The starting design is an 88-residue helical minibinder, set against a bacterial DUF6974 domain-containing protein. Its first two helices lie across a site formed by a target helix and the strands beside it.

Target sequence: MSKSVITSYTLMDFLSEADMLAFLSFAEESMQAHANNLRANGMTKFYISRVFNKGDKFTIGNWLEYEDQEAYVACDKIWQKFLSDSDNENKFNFISKIVPYRGIVQYDFS

Starting binder sequence: GIDFDEVFRRKFKVFLELDEKGASPELRATFYEFFDLYDQVKDVGILYPKGSRREKEAKAEELERRLDKVRRKAEKLLAREARRLLRR

Co-folded model of the target and the binder:
Amino acid sequence: MSKSVITSYTLMDFLSEADMLAFLSFAEESMQAHANNLRANGMTKFYISRVFNKGDKFTIGNWLEYEDQEAYVACDKIWQKFLSDSDNENKFNFISKIVPYRGIVQYDFS
Amino acid sequence: GIDFDEVFRRKFKVFLELDEKGASPELRATFYEFFDLYDQVKDVGILYPKGSRREKEAKAEELERRLDKVRRKAEKLLAREARRLLRR
Repeated sequence: MSKSVITSYTLMDFLSEADMLAFLSFAEESMQAHANNLRANGMTKFYISRVFNKGDKFTIGNWLEYEDQEAYVACDKIWQKFLSDSDNENKFNFISKIVPYRGIVQYDFS
Repeated sequence: GIDFDEVFRRKFKVFLELDEKGASPELRATFYEFFDLYDQVKDVGILYPKGSRREKEAKAEELERRLDKVRRKAEKLLAREARRLLRR
């Protein structure tokens, strides 16, 4: 079982609940196939979550983990290809603000 | 040109050992700057979602020039510090 070495978490703000829910509907329909491709290339976890404790904001968190730097680079190319499809890219146009963070796993208490 | 993906893979491996090797604060800060710029180049589409294609391309080119400059600085610092680190 591959351990995660790199984390990626990206907060995505939407101007309205309707925009956020539209993105979630797109994710439900389209993200499994994309996630399978990422997993084949060393992605180890992928969660899309709705932030629930900031009542004045409509925010989704994307959490990904990768097994090493090779997986990170390979999966970035898969993300770029996924987003090069205008149908997919257009779904990300609902986002009003994106804040990406990348981490190196220091401790794994799992 | 320069294969920044390959440079990233090598620098990431080195970075995992920098503190244990006694790398200077300047060398460590330069690696942080490299990683930040590397990700900004990759994230241009996400960071500038409403920019035109030309605007995104111009921003990526600017970031790549800065990335190359920081890459050269990191290599220079690493080479300078290698003698000190090897004596330990």

On the binder's first helix, Asp5, Phe8 and Arg9 meet the target helix around Val73, while Phe12, Phe15 and Leu16 reach the strand residue Ile104. On the second helix, Asp39, Lys42 and Asp43 make polar contacts with the target's Tyr72, Asp76 and Arg102, respectively, and Ile46 rests on its Ile98. All structures and outcomes here are computed rather than measured, with each effect obtained by comparing how predicted interfaces score. Every candidate is built from, and judged against, the best design so far, called the working design.

The first candidate has threonine in place of Asp5, and it is far inferior by the score. The aspartate lies against the target's Val73 and forms a salt bridge with Lys77. Threonine is uncharged, and its branched side chain suits a helix less well, so either property could be responsible. The complex cannot be modelled with confidence, leaving the new contacts unknown.

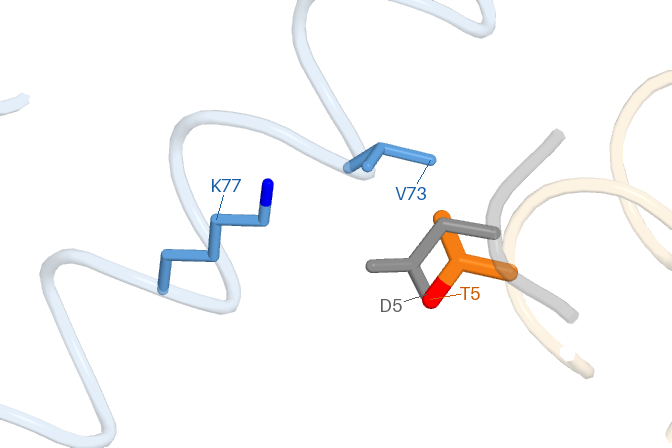
Threonine in place of Asp5 near the target's Val73 and Lys77, with the old side chain gray, the new one orange and target residues blue. In every panel, a dashed line is a polar contact in that particular model; the description keeps to bonds found in a majority of the models.

Tyrosine in place of Arg9 is predicted to impair binding severely. The arginine lies along the target's Gln69, Glu70 and Val73, pairing its charge with Glu70 and making a backbone hydrogen bond to Gln69. No reliable arrangement emerges with tyrosine. The charge pair is no longer possible, but the trouble may instead be a broad, rigid ring where a flexible chain used to fit.

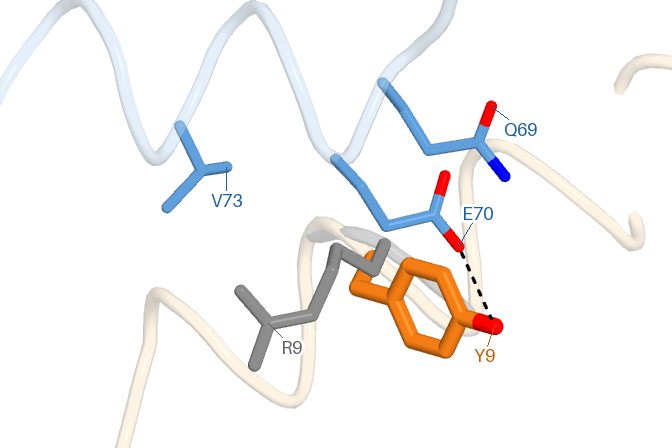
Tyrosine in place of Arg9, beside the target's Gln69, Glu70 and Val73.

With valine in place of Ile46, the score is essentially unchanged. Valine is one carbon smaller and still reaches the target's Ile98, so the hydrophobic contact survives. A salt bridge between the binder's Lys56 and the target's Glu89 disappears at no evident cost. The working design keeps its isoleucine.

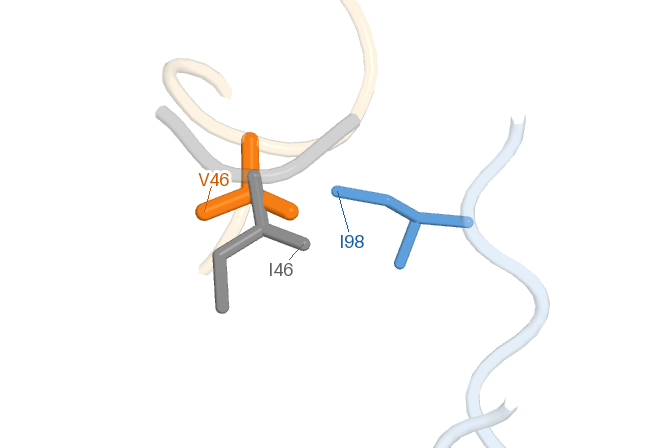
Valine in place of Ile46, next to the target's Ile98.

Predicted affinity falls sharply with methionine in place of Phe8. The phenyl ring sits against Gln69, Tyr72 and Val73 on the target helix, whereas the mutant has no dependable placement. Methionine is also hydrophobic, which suggests that this spot needs the flat, rigid surface of a ring as well as nonpolar character.

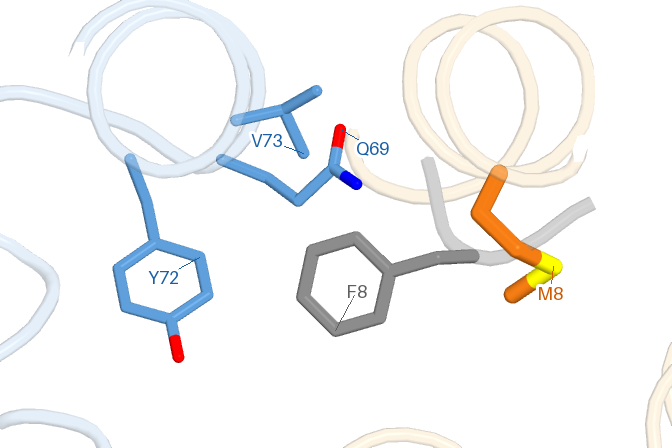
Methionine in place of Phe8, with the target's Gln69, Tyr72 and Val73.

Tryptophan in place of Phe12 is strongly disfavored by the calculation. Phe12 spans two parts of the target, touching Val5, Ile6 and Ile104 on the strands and Gln69 on the helix. The larger double ring may not fit among them, although the predicted complex is too uncertain to show a clash.

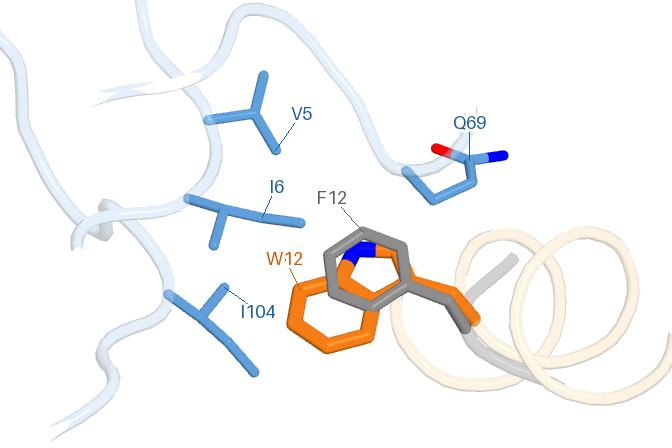
Tryptophan in place of Phe12, among the target's Val5, Ile6, Gln69 and Ile104.

The next candidate, tyrosine in place of Phe12, is inferior by the score, though less so than tryptophan. Again the binder's position is unresolved. Tyrosine adds only a hydroxyl, but burying that group among mostly nonpolar neighbors is costly without a hydrogen-bond partner. Both results suggest a snug site with little tolerance for extra bulk or polarity.

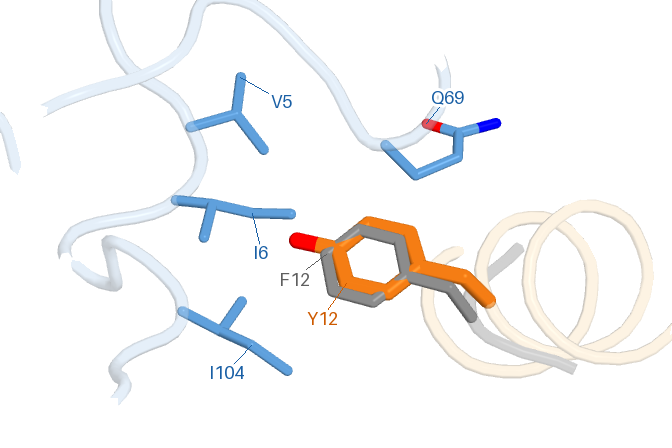
Tyrosine in place of Phe12, among the target's Val5, Ile6, Gln69 and Ile104.

Isoleucine in place of Tyr38 brings a large drop in predicted affinity. The tyrosine only grazes the target's Tyr72 and Val73, so its contacts do not explain why the mutant lacks a trustworthy binding mode. Perhaps the ring helps hold the binder's own helices in position.

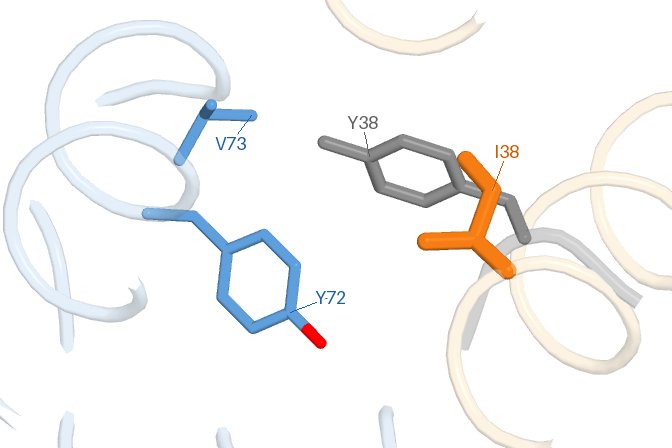
Isoleucine in place of Tyr38, near the target's Tyr72 and Val73.

Arginine in place of Pro49 is predicted to improve binding greatly. The proline, in the loop after the binder's second helix, merely brushes the target's Asn93. Arginine reaches farther, hydrogen-bonding to the backbone of Ile95 and lying against Ile98, while the binder's Ile46 gains contact with Phe92. Arginine probably suits this edge because its tip can donate hydrogen bonds to exposed backbone carbonyls while its stem covers nonpolar surface. This candidate becomes the working design.

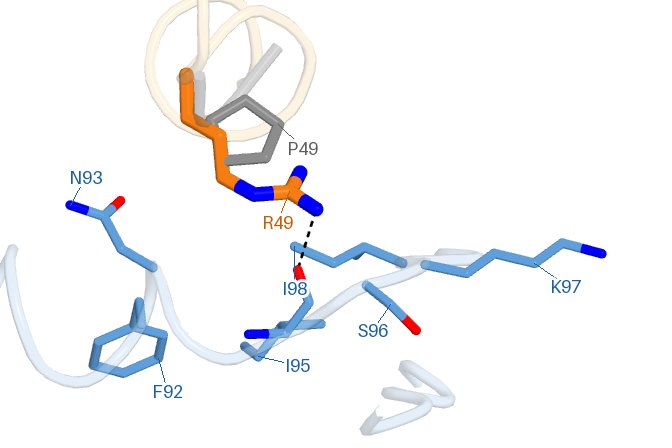
Arginine in place of Pro49, alongside the target's Phe92, Asn93, Ile95 and Ile98.

The calculation favors isoleucine in place of Arg9. It gives up the salt bridge to the target's Glu70 but retains the packing against Gln69, Glu70 and Val73 and the backbone hydrogen bond to Gln69. Elsewhere, the binder's Asp39 forms a salt bridge with Arg102, and its Arg49 settles against Ile95. The Glu70 charge pair is thus dispensable in this design, making shape the likelier reason that tyrosine fared poorly here. Ile9 is carried forward with Arg49.

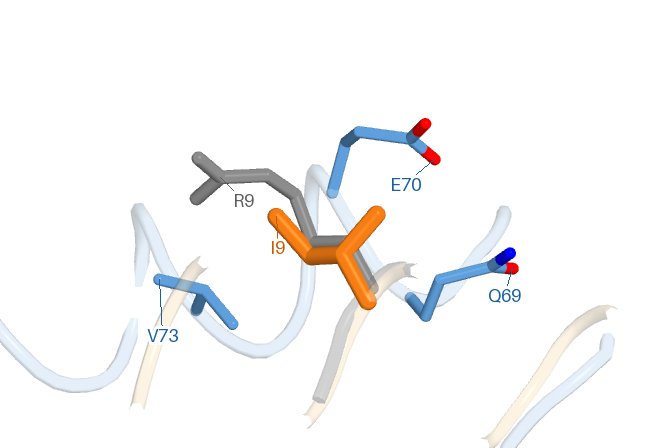
Isoleucine in place of Arg9, beside the target's Gln69, Glu70 and Val73.

Combining tyrosine in place of Phe8 with leucine in place of Phe12 gives a candidate that is far inferior by the score. Its docking is too uncertain to yield contacts. One mutation brings a hydroxyl toward the target's Tyr72 and Val73, and the other removes the ring beside Ile6 and Ile104. Their effects cannot be separated, but the result agrees with the earlier sensitivity of both positions.

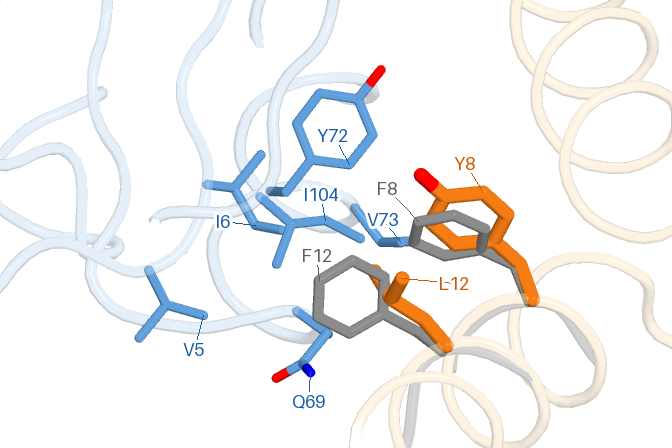
Tyrosine in place of Phe8 and leucine in place of Phe12, with the target's Ile6, Gln69, Tyr72, Val73 and Ile104.

With alanine in place of Asp39 and leucine in place of Ala74, predicted affinity rises substantially. The aspartate's hydrogen bond to the target's Tyr72 and salt bridge to Arg102 give way to simple packing of alanine against Arg102. Position 74, on the binder's third helix, has no consistent target contact before or after. The interface also shifts: the binder's Phe31 and Tyr32 take over from Phe15 and Leu16 on Ile104, and Phe35 gains contact with Ile6.

A small, neutral residue may let the second helix sit closer without the cost of stripping water from a charge, while leucine may steady the binder's fold. Neither mutation can be credited alone, and both enter the working design.

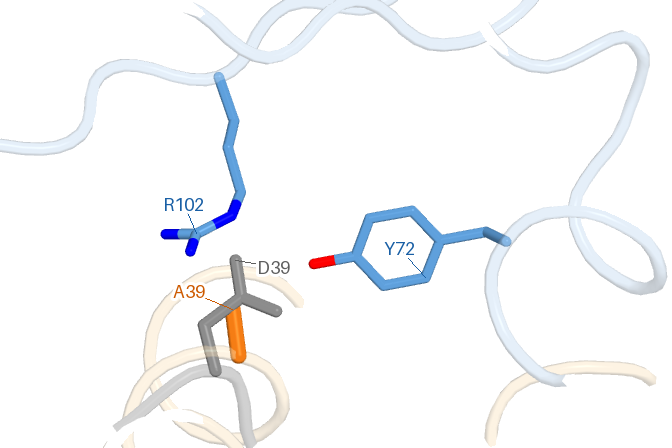
Alanine in place of Asp39, near the target's Tyr72 and Arg102.

Glutamate in place of Asp5, together with tyrosine in place of Phe35, is heavily disfavored by the calculation. Glutamate preserves the contact with the target's Val73 and the salt bridge to Lys77. Tyrosine keeps the phenylalanine's contacts with Arg102 and Ile104 but loses Ile6 and Tyr72, and the binder's Ala39 parts from Arg102. This points toward the added hydroxyl disturbing a close fit, though the glutamate may contribute too.

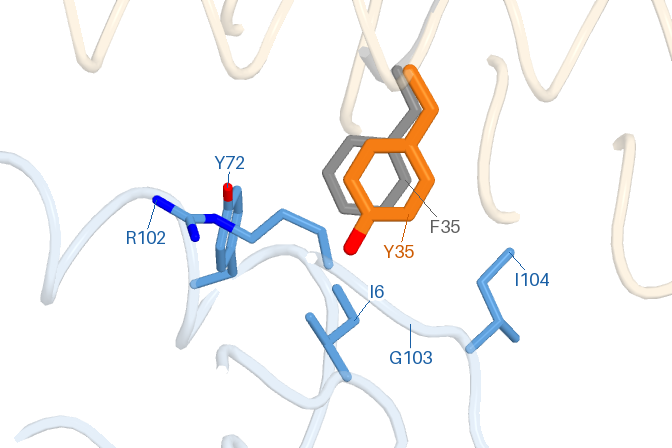
Tyrosine in place of Phe35, with the target's Ile6, Tyr72, Arg102 and Ile104.

Serine in place of Lys42 leaves predicted affinity about where it was. In the working design, the lysine lies against the target's Asp76 and makes a backbone hydrogen bond with Gln80. Serine instead hydrogen-bonds to Asp76, which may offset other losses: the binder's Leu47 leaves Ile98, and Arg49 loses a hydrogen bond it had acquired to the Phe92 backbone. A positive charge seems optional here, but with nothing gained, Lys42 stays.

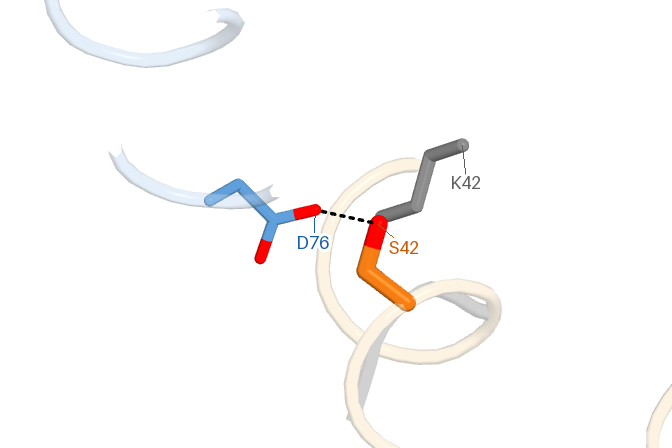
Serine in place of Lys42, next to the target's Asp76.

A candidate with leucine in place of Phe35 and phenylalanine in place of Tyr38 is predicted to impair binding. Of the four-sided niche that the target's Ile6, Tyr72, Arg102 and Ile104 offer Phe35, leucine touches only the Ile104 side, while Phe38 still meets Tyr72. The binder's Phe31 and Ala39 also lose their target contacts. Lys42 trades its Gln80 bond for a salt bridge with Asp76, and Asp43 reaches Pro100, without making up the difference. Leucine plausibly underfills the space, although the missing hydroxyl at position 38 could also matter.

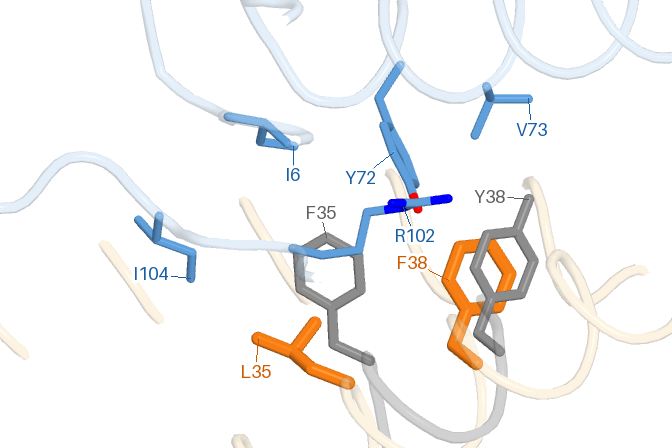
Leucine in place of Phe35 and phenylalanine in place of Tyr38, with the target's Ile6, Tyr72, Arg102 and Ile104.

When tryptophan in place of Phe31 is paired with phenylalanine in place of Asp43, predicted affinity falls steeply. The tryptophan scarcely reaches the target's Ile104, on which Phe31 rested. Phe43 finds Trp79 and removes a like-charge approach to Asp76, but forfeits the salt bridge with Arg102. The binder's Asp36 takes up that pairing and Ile46 meets Leu83, yet Ile46 and Leu47 both leave Ile98, and Arg49 loses its bond to the Phe92 backbone. Either larger side chain might be pushing the second helix out of position.

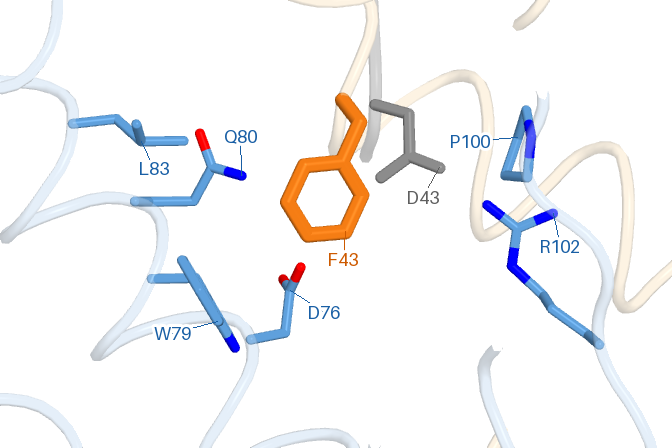
Phenylalanine in place of Asp43, near the target's Asp76, Trp79 and Arg102.

Lysine in place of Ile9, along with aspartate in place of Arg49, is inferior by the score. Lysine keeps the local packing and restores a salt bridge to the target's Glu70, but loses the backbone hydrogen bond to Gln69. Aspartate only skims Asn93, giving up the arginine's backbone hydrogen bonds to Phe92 and Ile95 and its packing on Ile95 and Ile98. The binder's Ile46 also exchanges Phe92 for Leu83. A short carboxylate cannot donate hydrogen bonds to carbonyls, which likely explains part of the loss, though lysine may share in it.

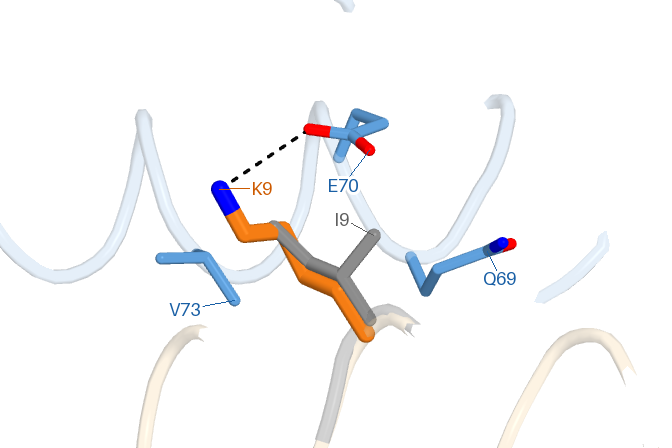
Lysine in place of Ile9, beside the target's Gln69, Glu70 and Val73.

Phenylalanine in place of Tyr38, combined with aspartate in place of Ala39, is disfavored by the calculation. Aspartate recovers its hydrogen bond to the target's Tyr72 and its salt bridge to Arg102. However, Phe38 now makes only glancing contact with Tyr72 and Val73, and the binder's Ile46 and Arg49 both lose their links to Phe92. Leu74 is still present, so the result is consistent with a benefit from Ala39, but the change at position 38 prevents a firm conclusion.

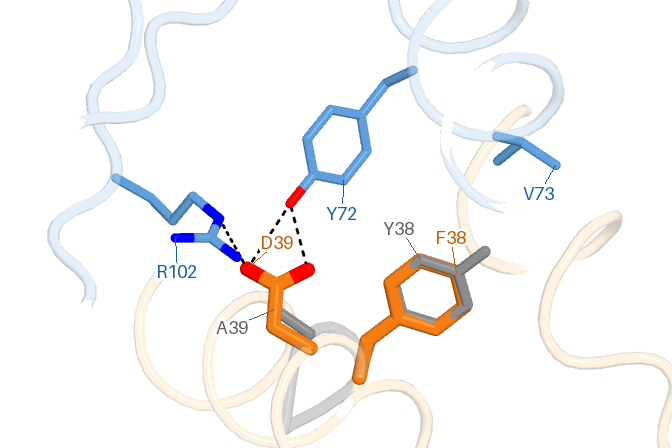
Phenylalanine in place of Tyr38 and aspartate in place of Ala39, with the target's Tyr72, Val73 and Arg102.

The best design overall has isoleucine in place of Arg9, alanine in place of Asp39, arginine in place of Pro49 and leucine in place of Ala74. It is far superior to the start by the score, and its interface is predicted with confidence.

Final binder sequence: GIDFDEVFIRKFKVFLELDEKGASPELRATFYEFFDLYAQVKDVGILYRKGSRREKEAKAEELERRLDKVRRKLEKLLAREARRLLRR

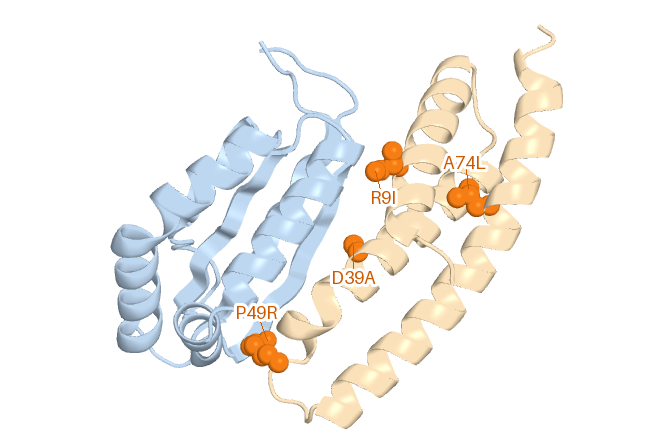
The whole final complex, with the target pale blue, the binder pale orange and the side chains that differ from the start as orange spheres.

Against this target, the predictions favor a closely fitted aromatic core, with phenylalanines at binder positions 8, 12, 31 and 35 covering the target's Ile6, Tyr72, Val73 and Ile104, and tyrosine at 38 alongside. The evidence is most direct for positions 8, 12 and 38, since 31 and 35 change only in pairs. Around this core, they favor a compact hydrophobic residue at 9 and, less certainly, alanine at 39 accompanied by leucine at 74. Aspartates at 5 and 43 are best retained opposite the target's Lys77 and Arg102.

At the far end, the calculation favors arginine at binder position 49 to engage the target backbone around Ile95, with isoleucine or valine at 46 against Ile98. Position 42 accepts lysine or serine. The changes to avoid are enlarging, hydroxylating or removing the core phenyl rings, placing tyrosine at 9 or, probably, an acid at 49, and adding salt bridges at the expense of close packing.